Researcher: On this rice UspA domain-containing protein, a binder faces a mixed surface, where charged and polar helix side chains lie beside greasy ones from helix and strands. How can a nanobody cover the nonpolar parts while satisfying the charges?

The target sequence: MAGEGGAEEEKVYVAVGGEPERCLPTLRWALSYTPAGSTLVLLYVHRPDAMIPIFTGARVPVCVLKDEVINVHRQKERSIVQERLRIFTAECESKQVHTEVIIAENDSIGLGIVKLIEEHKIGTLIMGAGYYGQTS

The starting nanobody: QVQLVESGGGLVQAGGSLRLSCVVSGSTLNSGITGWYRQAPGKQRELVAAIDFFDSATYVDSVKGRFTISKDNAKKTVYLQMNSLKPEDTADYFCNLDSVKPSIGEVWGQGTQVTVSS

This is the structural model for those sequences.
């Protein structure tokens, strides 16, 4: 009796590393593309801010800031990532699609995506790039 | 279904150490923020430490420098290394997963008791 576990290896990969309003159309298209019984995998590459606003309103490079100031800002960035992921996963679950999440940090979005493609041996990746001028 | 099972609690003398473990089943650790909370008798449950998707840790001030949170994604296990324990650390310790997936949401373990004798 061979198991039917091989069907769970079909995955659709979607990059959603931006604002929900800009990423949701791409995600919705990917959901419509995803075959029944397949898993949709959300890839999120976070690029930590290199310029951080201080309380005067100016944005300054992280290299001139104390670690305490940087860490507070990084926590805010990570809260935004969590909120965005909640929005994206809710969209997937509203369509009753099994969802997985892969999250990484990289100073380059493009390099981060390439590394995830190689690490996870991704054959097909859906992306809605170009809107923010950072397409690779 | 997602379950969290804590272990490693017990009775220890002040100045001693304990390591708590929390094994998560039914979910990956990467789908959320995991952490340790504690509740002393007659008190509200409070955050002790949390670790996010990027392995960045946050601690309540009273445990900074004494406690270390860590995780092993492959073993789906979250750890709390507690050093230099004080009687005021006596509490039930609860593991928490706050998943970004609505079907999972926030999940708690049943807790493990830590008692620090003076």
């Amino acid at each position: 009796m061979a198991g039917e576990g091989g069907a769970e290896e079909e995955k659709v990969y979607v990059a959603v590393g931006g604002e929900p309003e800009r990423c949701l159309p791409t995600l919705r298209w990917a959901l419509s593309y995803t075959p029944a019984g397949s898993t949709l995998v959300l890839l999120y590459v976070h690029r930590p801010d290199a310029m951080i606003p201080i309380f005067t309103g100016a944005r300054v490079p992280v290299c001139v800031l104390k670690d305490e100031v940087i860490n507070v800002h990084r926590q805010k960035e990570r809260s935004i990532v969590q909120e965005r992921l909640r929005i994206f996963t809710a969209e997937c679950e509203s369509k009753q699609v099994h969802t997985e999440v892969i999250i990484a940090e990289n100073d380059s979005i493009g390099l981060g995506i390439v590394k995830l493609i190689e690490e996870h041996k991704i054959g097909t990746l859906i992306m809605g790039a170009g809107y923010y001028g950072q397409t690779s | 279904q997602v379950q969290l099972v804590e272990s490693g609690g017990g009775l220890v003398q002040a100045g001693g150490s304990l390591r708590l473990s929390c094994v998560v089943s039914g979910s990956t650790l990467n789908s959320g923020i995991t952490g340790w909370y504690r509740q002393a008798p007659g008190k509200q449950r409070e955050l002790v430490a949390a670790i996010d998707f990027f392995d960045s840790a946050t601690y309540v001030d009273s445990v900074k420098g004494r406690f270390t949170i860590s995780k092993d994604n492959a073993k789906k296990t979250v750890y709390l290394q507690m050093n230099s324990l004080k009687p005021e650390d006596t509490a039930d310790y609860f593991c928490n997963l706050d998943s970004v997936k609505p079907s999972i949401g926030e999940v708690w373990g049943q807790g493990t008791q830590v008692t620090v004798s003076s």

Modeller: Every structure and outcome here is computed, with nothing measured in a lab. Each variant is compared with the parent, the best design so far, and its edits carry forward only if it improves on that parent. Numbering runs sequentially along each chain, without an antibody scheme.

Researcher: In the binder's CDR2, F54 lies against target H46, R78, I103, A104 and E105, and S56 hydrogen-bonds to R78. Would F54N/S56T likely compromise the binder's hold?

Modeller: Yes, severely, by prediction. No reliable pose emerges. Losing the buried ring is a plausible cause, though the two edits aren't separated.

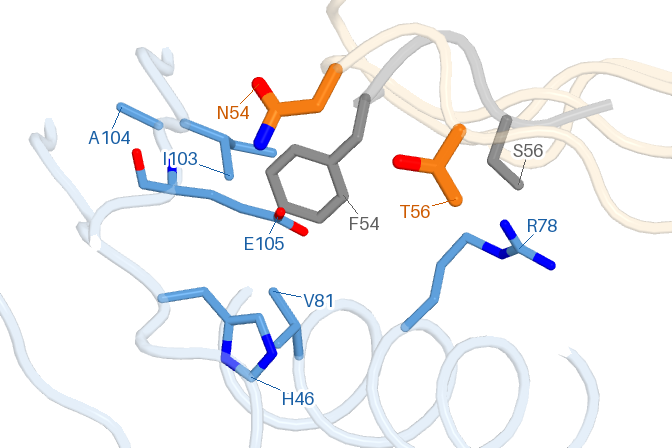
F54N/S56T near target H46, R78 and I103, with old side chains gray, new ones orange and target residues blue. Dashes in these pictures mark polar contacts in a single prediction; the text counts only contacts that most of the models share.

Researcher: I33 in CDR1 touches target Q82, and P102 in CDR3 rests on target T89, A90 and E93. Is binding gained or reduced with I33K/P102G?

Modeller: Predicted binding is greatly reduced. K33 only grazes target Q75, G102 skims R86 and T89, and binder S56 and S103 each lose a hydrogen bond. Lost packing and a floppier loop may both contribute.

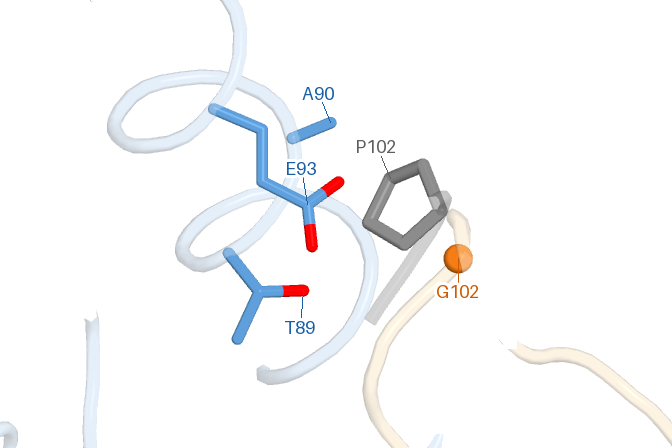
P102G with target T89, A90 and E93.

Researcher: S103 in CDR3 hydrogen-bonds to target E93 through backbone and side chain. In which direction does S103R push binding?

Modeller: Downward, in the prediction. Arginine keeps the backbone bond and leans on E93 without forming a salt bridge. The side-chain bond goes, as does binder S56's bond to target R78, which may explain the drop.

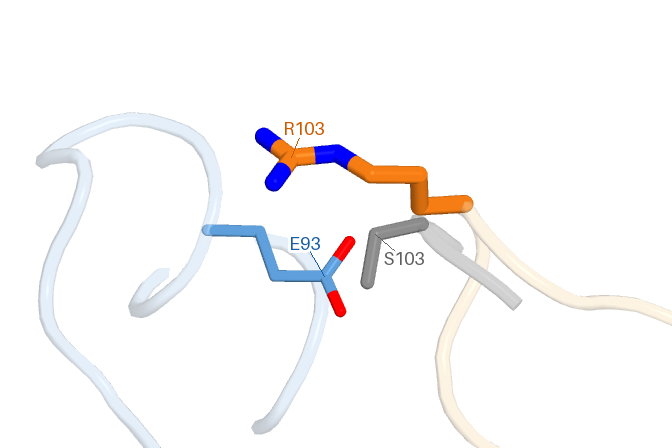
S103R beside target E93.

Researcher: Back to binder F54, nestled between target R78 and the strands. Does F54T raise binding?

Modeller: It doesn't; it lowers modelled binding. Threonine finds no stable contact and the binder sits differently, suggesting that the ring anchors the pose.

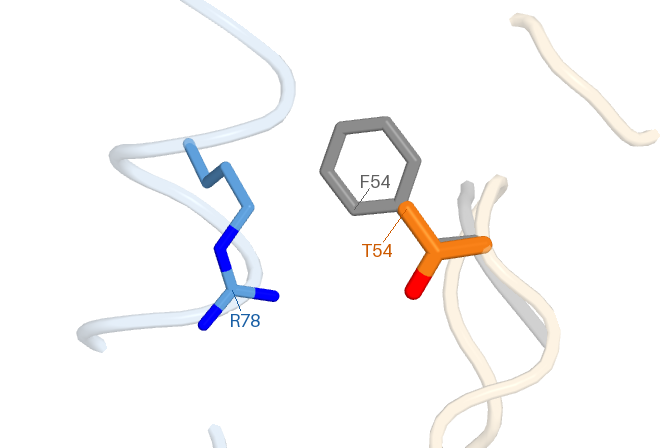
F54T near target R78, with the old binder laid onto the new pose.

Researcher: In CDR2, D52 forms a salt bridge with target R78, and F53 touches target Q82 and I103. Would D52Q/F53S loosen the hold?

Modeller: Yes, a large loss is expected. Q52 merely rests against R78, and binder F54 loses target H46 and R78. New hydrogen bonds, including one from S53 to target I103's backbone, apparently cannot replace the charge pair and packing.

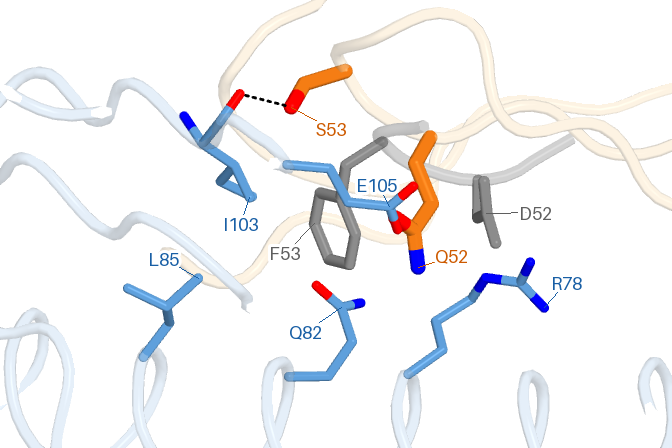
D52Q/F53S with target R78, Q82 and I103.

Researcher: Is binding gained or reduced when F53R alone replaces that ring beside target Q82 and I103?

Modeller: Sharply reduced, by prediction, with no dependable pose. A positive charge probably suits neither this partly greasy spot nor nearby target R78.

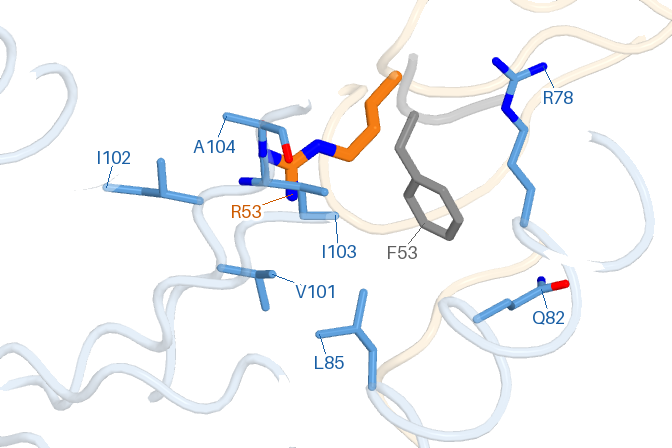
F53R laid onto the earlier pose, near target R78, Q82 and I103.

Researcher: D98 in CDR3 makes a salt bridge with target R86. Which way does D98E push binding?

Modeller: Computed binding moves downward. The bridge survives with the longer side chain, so the contacts don't explain the loss.

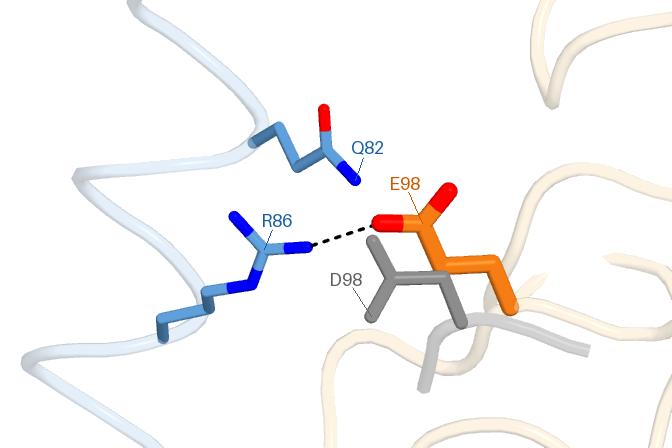
D98E with target Q82 and R86.

Researcher: Binder S56 and S103 hydrogen-bond to target R78 and E93, respectively. Say whether S56E/S103N raises binding.

Modeller: It doesn't; predicted binding falls steeply. The binder's placement becomes uncertain, leaving no contacts to show which edit is responsible.

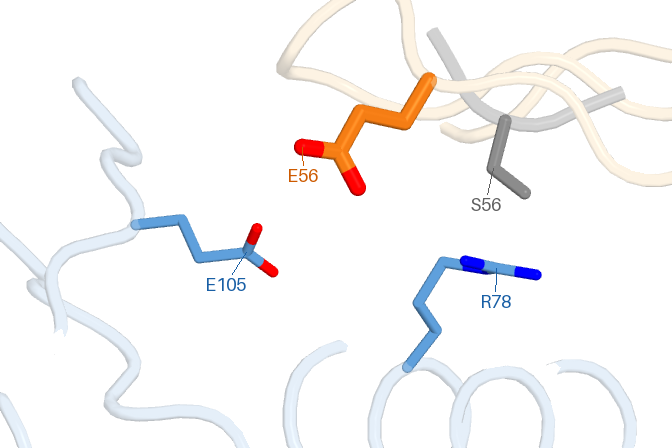
S56E near target R78 and E105.

Researcher: V100 in CDR3 sits against target L85 and R86, its backbone bonded to T89. Would V100Y compromise the hold?

Modeller: Unlikely; the modelled hold tightens, and this becomes the parent. Tyrosine keeps those contacts and spreads onto target Q82, T89, V101 and I103, probably helping by filling space between helix and strand. Binder D98 trades its salt bridge for a backbone hydrogen bond to target Q82.

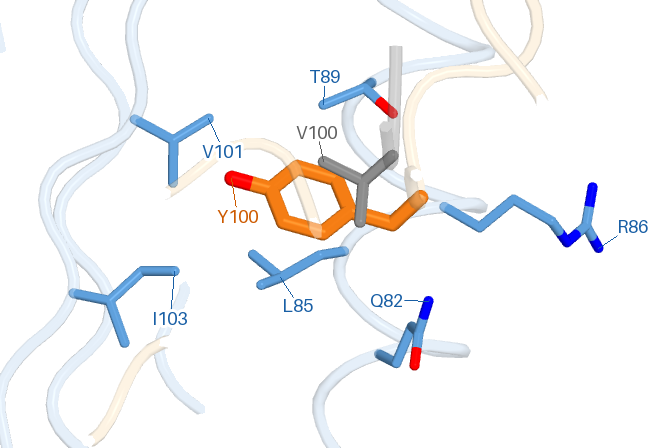
V100Y among target Q82, L85, R86, T89, V101 and I103.

Researcher: Binder F54's contacts now include target V81 too. Is binding gained or reduced with F54P?

Modeller: Heavily reduced, in the prediction. Proline touches only target E105. Binder F53 shifts onto target H46 and R78 and abandons Q82, apparently a poor substitute for the missing ring.

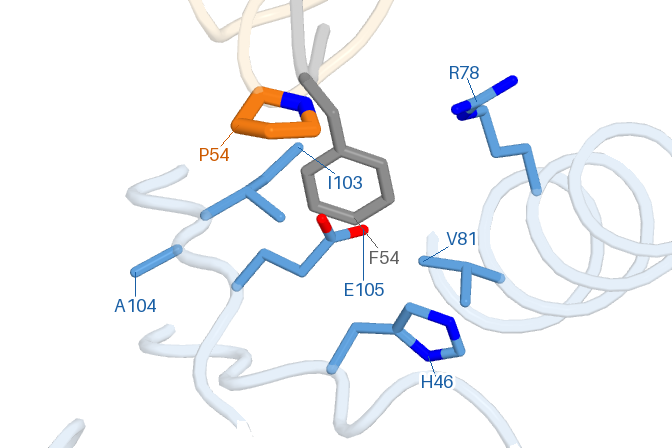
F54P with target H46, R78, V81 and E105.

Researcher: Binder F53 contacts target V81, Q82 and I103, while S56 now only brushes target R78. In which direction does F53L/S56G push binding?

Modeller: Upward, as computed, so both edits join the parent. Their contacts are unchanged, and binder Y100 loses target I103, leaving the gain unexplained. Leucine may fit better, or glycine may relax the loop.

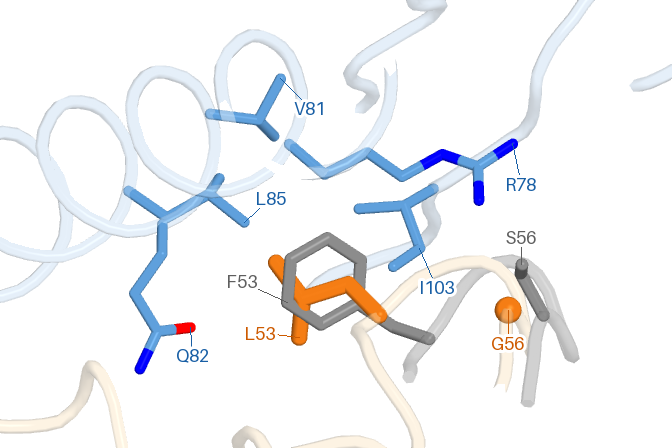
F53L/S56G with target R78, V81, Q82 and I103.

Researcher: With binder L53 now against target V81, Q82 and I103, say whether L53M raises binding.

Modeller: It doesn't; it lowers expected binding. Methionine loses V81, suggesting that branched leucine fits this spot better than a flexible, unbranched chain.

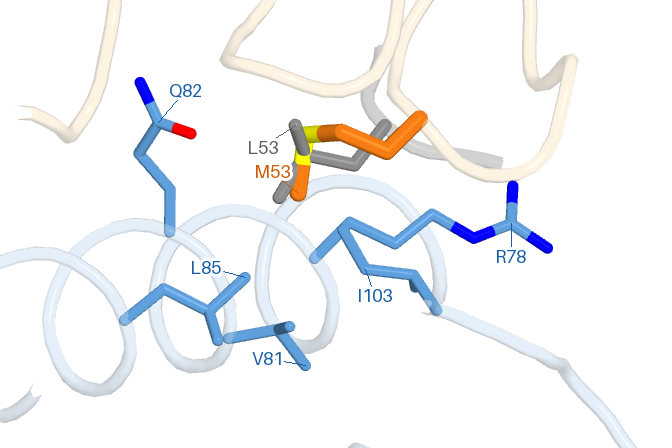
L53M near target V81, Q82 and I103.

Researcher: Binder I33 still touches target Q82, and S103 still bonds to target E93. Would I33V/S103H compromise the hold?

Modeller: Unlikely; the predicted hold stays about the same, so the parent stands. Histidine keeps both hydrogen bonds and adds packing on E93. That may offset valine's fainter touch on Q82 and contacts lost at binder L53 and K101.

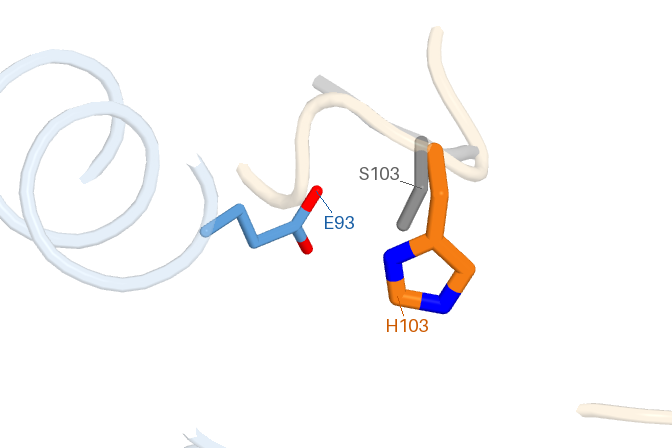
S103H beside target E93.

Researcher: T58 in CDR2 rests on target Q75. Is binding gained or reduced with T58H/S103D, which also replaces the serine bonded to target E93?

Modeller: Neither; modelled binding is essentially unchanged, and neither edit is kept. H58 stays on Q75, while D103 has no lasting contact, perhaps repelled by E93. Those hydrogen bonds may be dispensable, unless histidine compensates.

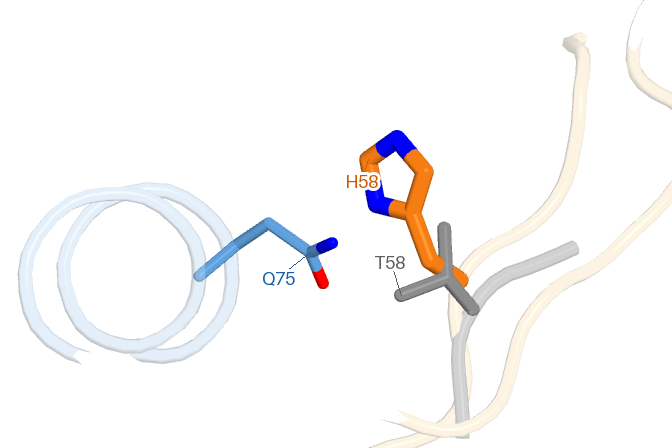
T58H beside target Q75.

Researcher: K101 in CDR3 lies on target T89 and bonds to target T99's backbone, while binder I33 meets target Q82. Which way does I33V/K101F push binding?

Modeller: Upward, by prediction, making this the parent. F101 gives up the hydrogen bond but covers target T89, T99 and V101, while V33 hardly reaches Q82. The added packing plausibly helps, though neither edit is isolated.

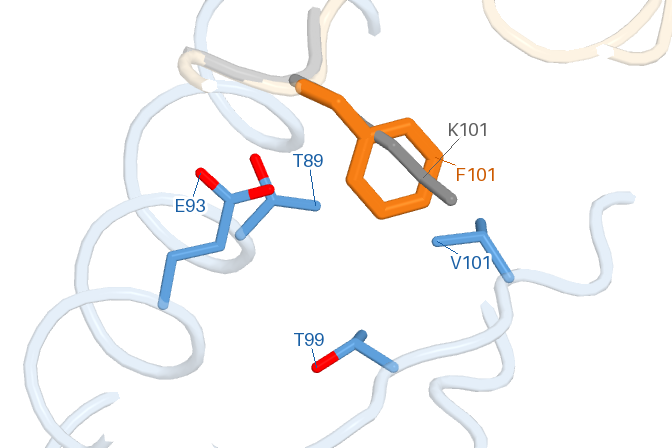
K101F with target T89, E93, T99 and V101.

Researcher: Binder L53 touches target V81 and Q82, and Y100 spans target Q82, L85, R86, T89 and V101. Does L53F/Y100V raise binding?

Modeller: It doesn't; computed binding drops. F53 swaps target V81 for I103, and V100 loses tyrosine's packing on Q82, T89 and V101. Either reversion could be responsible, and new contacts from binder F101 apparently don't compensate.

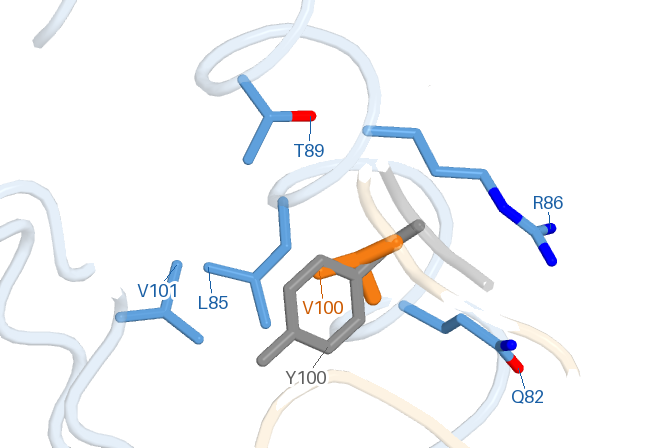
Y100V among target Q82, L85, R86, T89 and V101.

Researcher: Binder F101 covers target T89, T99 and V101. Would F101Q compromise the hold?

Modeller: Yes, the hold is predicted to weaken. Glutamine only grazes target T89 and E93, which supports a role for the ring's packing against the strand.

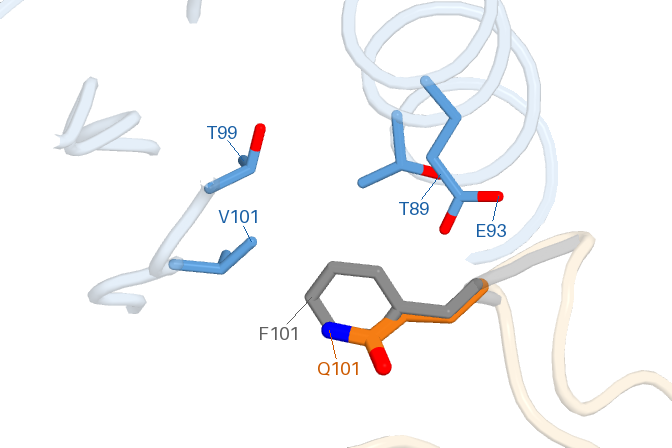
F101Q with target T89, E93, T99 and V101.

Researcher: Which design is best overall?

Modeller: The one carrying I33V/F53L/S56G/V100Y/K101F. Its interface is confidently modelled, and its predicted binding is far better than the starting nanobody's.

Its sequence: QVQLVESGGGLVQAGGSLRLSCVVSGSTLNSGVTGWYRQAPGKQRELVAAIDLFDGATYVDSVKGRFTISKDNAKKTVYLQMNSLKPEDTADYFCNLDSYFPSIGEVWGQGTQVTVSS

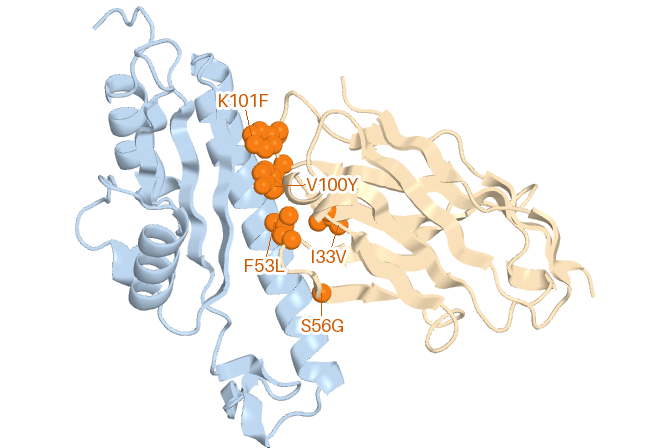
The final complex, with the target pale blue, the binder pale orange and side chains that differ from the start as orange spheres.

Researcher: What does this target want from a binder?

Modeller: The predictions favor nonpolar packing across helix and strands, flanked by charge pairs. In CDR2, that means phenylalanine at 54, between target H46, R78, V81 and I103, and leucine at 53, accompanied by glycine at 56. In CDR3, they favor aromatic rings at 100 and 101, both reaching target V101, with P102 retained against the helix. Binder D52 and D98 pair with target R78 and R86, and binder S103 hydrogen-bonds to target E93, though that position seems more tolerant.

They disfavor small or polar replacements at binder position 54, arginine or methionine at 53, glutamate at 98, glutamine at 101 and arginine at 103. A nearby opposite charge on the target is not enough reason to expect a charged edit to help.